# Fitting a nanobody around a glutamate on a HIT family protein

A glutamate sits in a loop on our target, a HIT family protein from Bacteria candidate phyla, and the starting nanobody meets its negative charge with an arginine. Binding is judged here from how good a predicted interface looks, so every structure and outcome is computed rather than measured.

The target: MDDCIFCKIANGNILAKKIYENEYVYAFLDASPKGKGHTLVIPKAHFENIYDVNEKVLCDIYTVVKKLSIHLKKKLNCGGITIVQNNEEIGGQSVFHLHVHILPKYEVEENDYDMDELWKLLSIEEL

The starting nanobody, numbered sequentially along its chain: DVQLVESGGGVVQPGGSLRLSCVASGYLSNLAAVGWYRQAPGKEREKVAHIFGTGSTTYADSAKGRFTISRDESKNTVYLQMNSLRPEDTAAYYCRAVSLKDAEEYWGQGTLVTVSS

Predicted structure:
Amino acid sequence: MDDCIFCKIANGNILAKKIYENEYVYAFLDASPKGKGHTLVIPKAHFENIYDVNEKVLCDIYTVVKKLSIHLKKKLNCGGITIVQNNEEIGGQSVFHLHVHILPKYEVEENDYDMDELWKLLSIEEL
Amino acid sequence: DVQLVESGGGVVQPGGSLRLSCVASGYLSNLAAVGWYRQAPGKEREKVAHIFGTGSTTYADSAKGRFTISRDESKNTVYLQMNSLRPEDTAAYYCRAVSLKDAEEYWGQGTLVTVSS
């Protein structure tokens, strides 16, 4: 928990490009994005992955994932959205704090964007 | 476990002000969110305001412009400053916290606010 980078981001100890938060969930732009608008959605409390999260928090996460996907599609005008949640090293998990990737997809690779401008475009107080 | 103790409720005339206090048993830095909720007779409990561990705040539409949520980490206290009070603000006001440790919610016992002439 004190050594977890996602815990530090969710409680404001490490600055991130926050898109949205509520009392349970924090969402931010990935600092090493796989594409334009790559967003992470995490619980504020520390759960390792899908195995130890309770259903209430899991529902809160995916409610935000749903609403953010709609928001991102509108703002980015992307062709589609991929949602990935990995569990354990073999399953592709590299940070052991539950996180959901929202990956906007484009017919042509989008390389001409500024992260600060993207952050301002996507940040939202209420979904 | 987190214990929350509210205070500051009372009787006030329309247009008046009250400041509610919520003292937490532990550090505010251990909480993802602290908020105020209210329940009027015969109504469901509703959100009034939240303050998050990040410092960000949110308000219900009925509270915007009149109420201010704030915190004092040295006193482990969250405040709700209520200005321009109206009779429809009459309710029991509850402090709620969400723990960073387990995402569990904790509630205070409530403090009564009555706005009447």
């Amino acid at each position: 928990m004190d050594d977890c980078i996602f815990c530090k981001i969710a409680n404001g100890n490490i600055l991130a490009k926050k898109i949205y938060e509520n009392e349970y969930v924090y969402a931010f732009l990935d600092a090493s994005p796989k594409g334009k608008g790559h967003t992470l959605v995490i619980p504020k409390a520390h759960f390792e992955n899908i195995y130890d999260v309770n259903e209430k928090v899991l529902c809160d996460i995916y409610t935000v994932v749903k609403k953010l996907s709609i928001h991102l599609k509108k703002k980015l005008n992307c062709g589609g959205i991929t949602i990935v949640q990995n569990n354990e090293e073999i399953g592709g998990q590299s940070v052991f704090h539950l996180h959901v990737h929202i990956l906007p997809k484009y017919e042509v690779e989008e390389n001409d964007y500024d992260m600060d401008e993207l952050w301002k475009l996507l940040s939202i107080e209420e979904l | 476990d987190v214990q929350l103790v509210e205070s500051g409720g009372g009787v006030v005339q329309p247009g008046g002000s009250l400041r509610l206090s919520c003292v937490a048993s532990g550090y505010l830095s251990n909480l993802a969110a602290v908020g105020w909720y209210r329940q009027a007779p015969g109504k469901e409990r509703e959100k009034v305001a939240h303050i998050f561990g990040t410092g960000s705040t949110t308000y219900a539409d009925s509270a915007k412009g009149r109420f201010t949520i704030s915190r004092d980490e040295s006193k482990n206290t969250v405040y709700l400053q209520m200005n321009s009070l109206r009779p429809e603000d009459t309710a029991a006001y509850y402090c709620r916290a969400v723990s960073l440790k387990d995402a569990e919610e904790y509630w205070g016992q409530g403090t009564l606010v009555t706005v009447s002439s």

That glutamate is the target's E23. The binder's R96, in CDR3, forms a salt bridge with it and a hydrogen bond to neighbouring Y24. CDR2 lies against the target's E21 and N11, while CDR1 touches E23 and K44. Each candidate is built on the best design so far and compared with it.

## T54S

Swapping in T54S is predicted to weaken binding. The binder's T54, in CDR2, hydrogen-bonds to the target's E21 and rests against N11 and G12. Serine keeps the hydroxyl but lacks the methyl group, and this candidate cannot be placed reliably on the target. Lost packing may matter in this setting, and threonine stays.

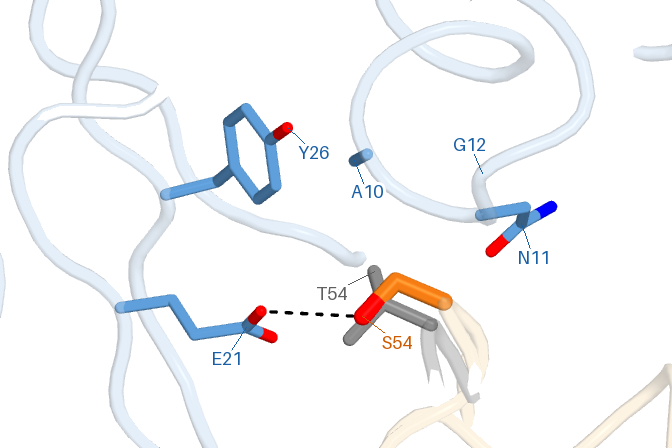
T54S near the target's N11, G12 and E21, with the old side chain gray, the new one orange and target residues blue. These views use one predicted model apiece and draw its polar contacts as dashes; the discussion ignores those that don't recur across predictions.

## F52K

F52K brings a large predicted loss. The binder's F52, also in CDR2, spreads its ring across the target's E21, N22 and E23. Lysine might seem a natural partner for glutamates, yet no dependable pose emerges. This patch probably suits a broad, flat surface better than a flexible charged chain.

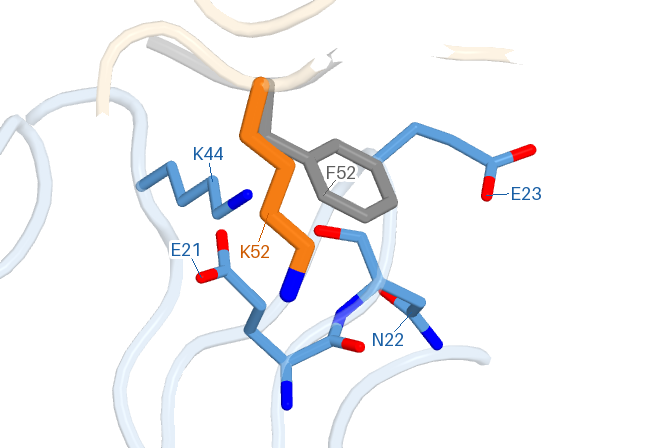
F52K laid onto the earlier design's pose, beside the target's E21, N22 and E23.

## S56G

S56G is expected to help. The CDR2 serine hydrogen-bonds to the target's K18, whereas glycine only grazes E21. The contacts alone don't explain the gain, though glycine's flexible backbone may let the loop settle more comfortably. The swap carries forward.

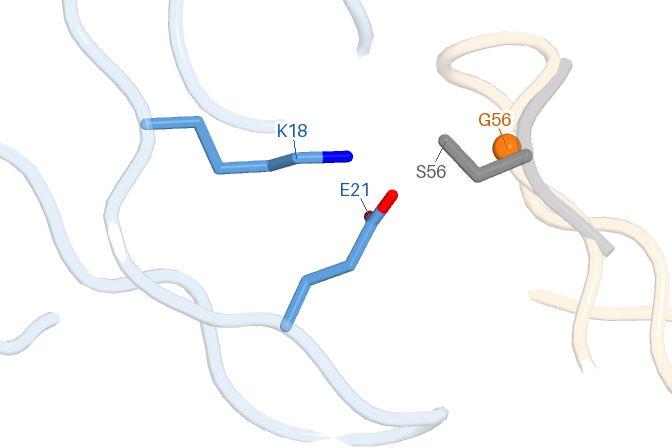
S56G near the target's K18 and E21.

## T54S + L100N

Together, T54S + L100N are predicted to strengthen binding greatly. The binder's S54 keeps the hydrogen bond to the target's E21 while giving up threonine's packing against N11, G12 and Y26. In CDR3, L100 had leaned on the target's N11 and K44, and N100 now hydrogen-bonds to N11.

Pairing two amides is an appealing explanation, since each can donate and accept hydrogen bonds. But L100N is never tested alone, and the earlier T54S candidate lacked G56, so the credit belongs to the pair. Both swaps join the best design so far.

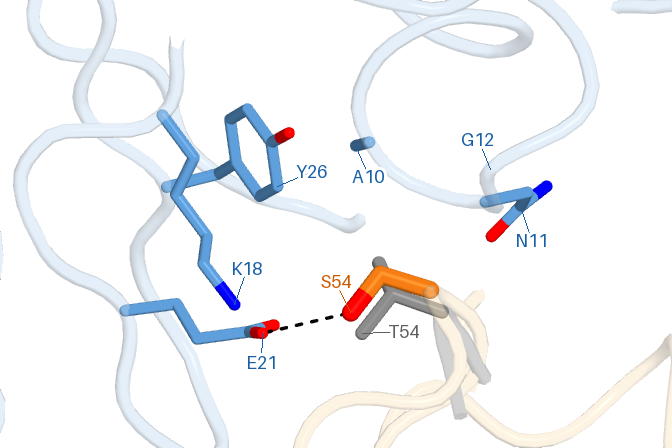
The T54S swap of this pair, near the target's N11, E21 and Y26.

## A103K

A103K is expected to hurt badly. The binder's A103, in CDR3, now nestles against the target's Y24. With lysine, the model finds no convincing arrangement, perhaps because a long side chain cannot fit where a methyl group does.

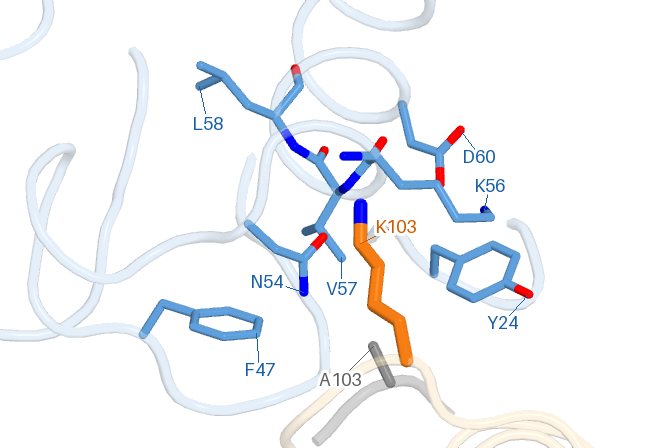
A103K laid onto the earlier design's pose, near the target's Y24, F47 and V57.

## S54D

With S54D, the predicted loss is large. The CDR2 hydroxyl that bonds to the target's E21 becomes a carboxylate, and the pose turns uncertain. Aspartate normally cannot donate that hydrogen bond, and it would probably repel the glutamate.

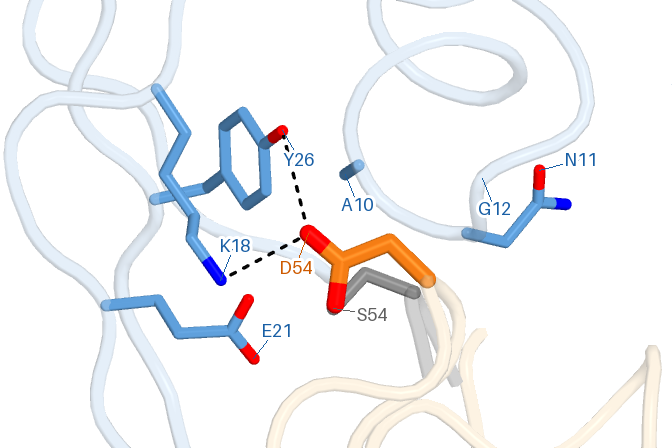
S54D beside the target's E21, with N11 and K18 also drawn.

## S54L

S54L is predicted to weaken binding sharply. Leucine has no polar group to replace serine's bond to the target's E21, and this candidate also lacks a trustworthy pose. Since a neutral replacement fares poorly too, the hydroxyl or its small size seems to matter beyond simply avoiding negative charge.

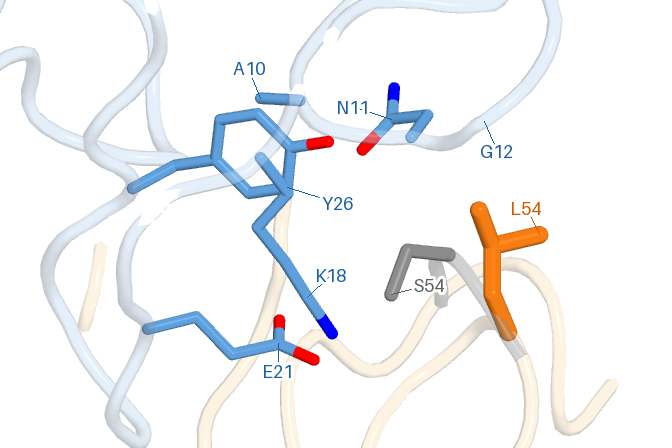
S54L among the target's N11, G12, E21 and Y26.

## A33D

A33D gives a steep predicted loss. The binder's A33, in CDR1, sits directly against the target's E23, and with aspartate there the placement becomes unreliable. A likely cause is extra bulk and negative charge right beside the glutamate that R96 engages.

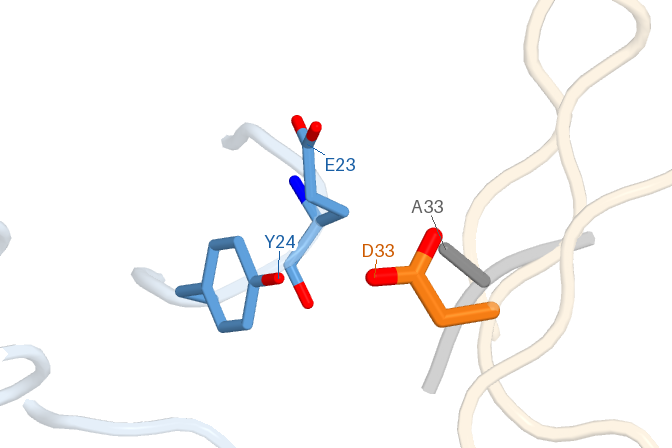
A33D laid onto the earlier design's pose, next to the target's E23 and Y24.

## F52W + D102N

The combination F52W + D102N is expected to hurt. In CDR2, tryptophan covers the target's E21, N22 and E23 just as phenylalanine does. In CDR3, residue 102 only brushes the target's A45, F47 and N54, whether charged or neutral. These unchanged contacts don't explain the loss or single out either swap, and neither is kept.

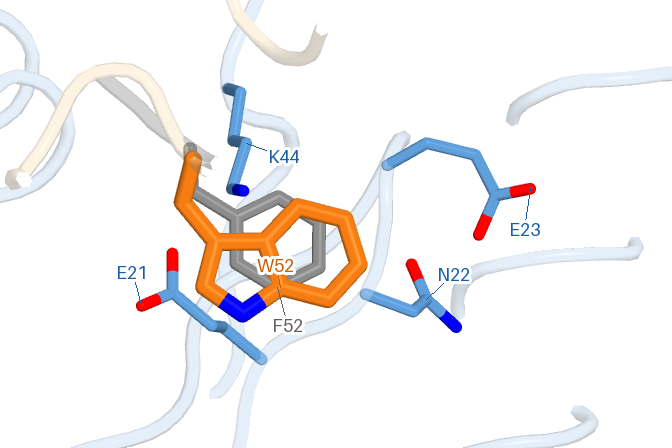
The F52W swap of this pair, over the target's E21, N22 and E23.

## S54N + G56K

A large predicted loss follows S54N + G56K. Before these CDR2 swaps, S54 bonds to the target's E21 and G56 skims K18 and E21. Afterwards, no pose can be trusted. Asparagine may be too long to reproduce serine's bond, and lysine may crowd the loop or repel K18, but the effects cannot be separated.

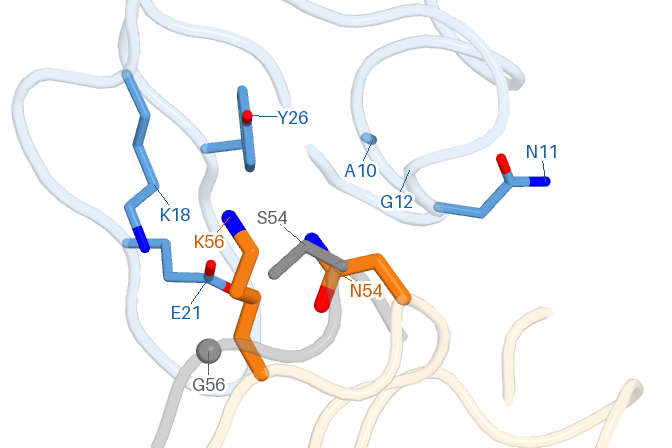
S54N + G56K near the target's N11, K18 and E21.

## A103I

A103I is predicted to weaken binding considerably. The CDR3 alanine touches the target's Y24, while isoleucine rests on V57 instead. A hydrophobic neighbour is evidently not enough. Alongside the lysine result, this suggests that position 103 needs to stay small.

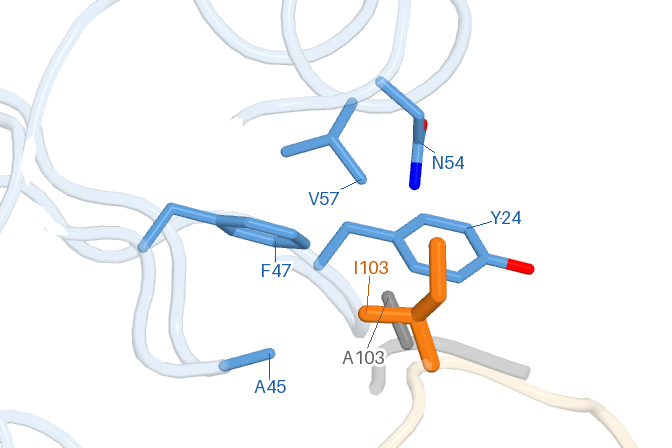
A103I near the target's Y24, F47 and V57.

## F52Y + G53H

F52Y + G53H comes out as a predicted loss. Tyrosine preserves the ring's contacts with the target's E21, N22 and E23. Next door in CDR2, glycine scarcely reaches the target's N11 and G12, while histidine presses against N11 and hydrogen-bonds to its backbone. The added contacts don't account for the result, and either swap could be responsible.

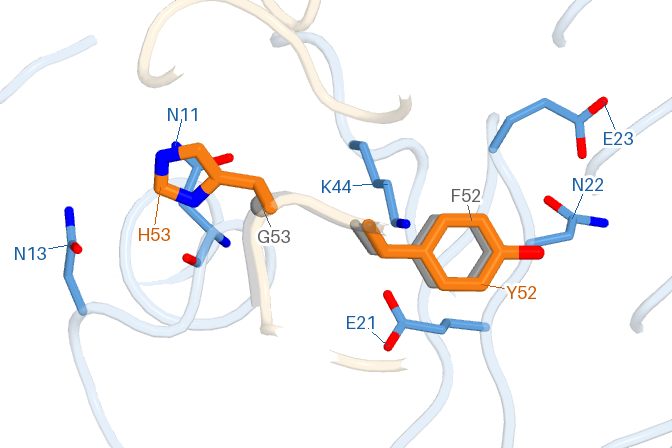
F52Y + G53H beside the target's N11, E21, N22 and E23.

## G53L

G53L yields a predicted gain. Where the CDR2 glycine makes only glancing contact, leucine packs against the target's N11. It plausibly fills spare room without adding a polar group that needs a partner. The swap enters the best design so far.

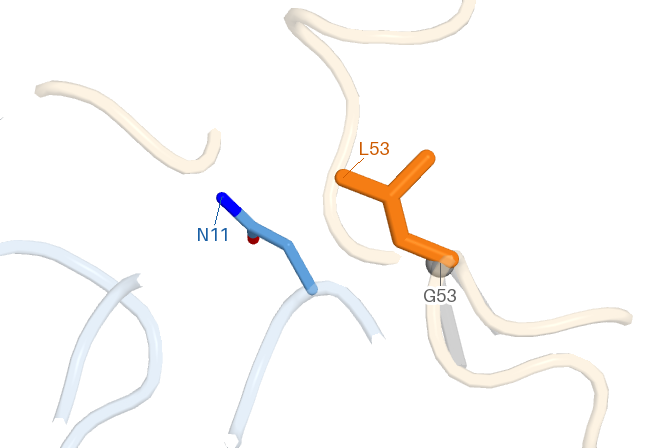
G53L next to the target's N11.

## V98L + N100F

V98L + N100F is expected to hurt substantially. In CDR3, V98 fits against the target's E23 and Y24, while N100 touches M1 and hydrogen-bonds to N11. With both enlarged, the nanobody has no reliable placement. Phenylalanine's side chain cannot make that bond and leucine may crowd the site, though neither is tested alone.

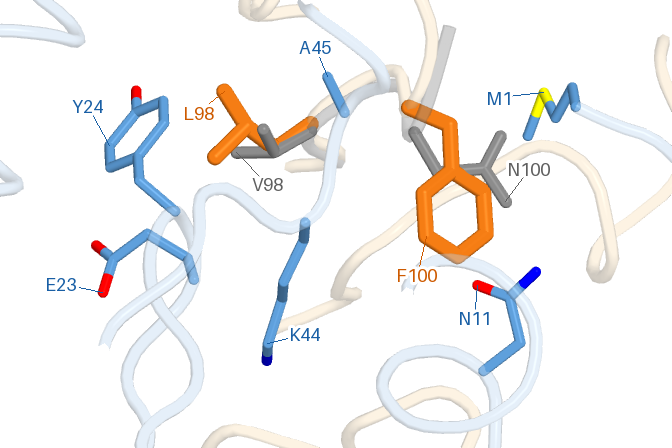
V98L + N100F laid onto the earlier design's pose, near the target's M1, N11, E23 and Y24.

## A32D

For A32D, the prediction is a large loss. The CDR1 alanine packs against the target's K44, but aspartate forms no salt bridge there and makes only faint contact with K44 and E23.

The wider interface shifts too. The binder's H50 now touches the target's E23, while its T58 reaches the target's E125 and its K64 forms a salt bridge with that residue. Meanwhile, N100 loses its bond to N11 and A103 leaves Y24. A charge so near E23 may push the nanobody into a poorer position.

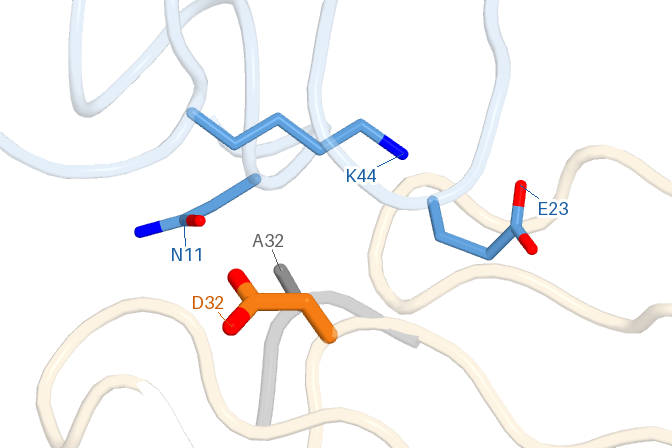
A32D near the target's E23 and K44.

## What this target wants

The best design overall carries G53L + T54S + S56G + L100N. Its modelled interface is confident, and it is predicted to bind far more strongly than the start.

Its sequence: DVQLVESGGGVVQPGGSLRLSCVASGYLSNLAAVGWYRQAPGKEREKVAHIFLSGGTTYADSAKGRFTISRDESKNTVYLQMNSLRPEDTAAYYCRAVSNKDAEEYWGQGTLVTVSS

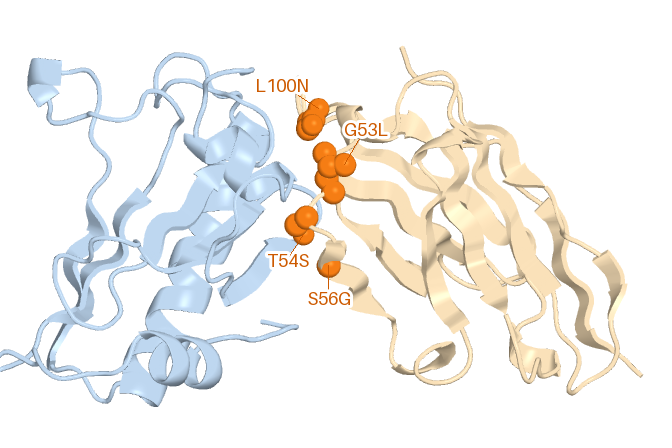
The final complex, with the target pale blue, the binder pale orange and side chains that differ from the start shown as orange spheres.

The predictions favor a close fit around the target's E23 and Y24, made by the binder's R96, a compact V98 and alanines at 33 and 103. Another alanine, A32, rests on the target's K44. Farther out, the binder's framework K47 forms a salt bridge with the target's E126, although neither this pairing nor R96 is tested by a swap.

In CDR2, they favor phenylalanine at 52 across the target's E21 to E23, a small hydroxyl at 54 for E21, and glycine at 56. The target's N11 is best served by leucine packing from 53 and, with less direct evidence, an asparagine hydrogen bond from 100.

The models argue against aspartate at 32, 33 or 54, lysine at 52, leucine at 54 and larger side chains at 103. On this surface, size and fit appear to matter more than adding a charge or another contact.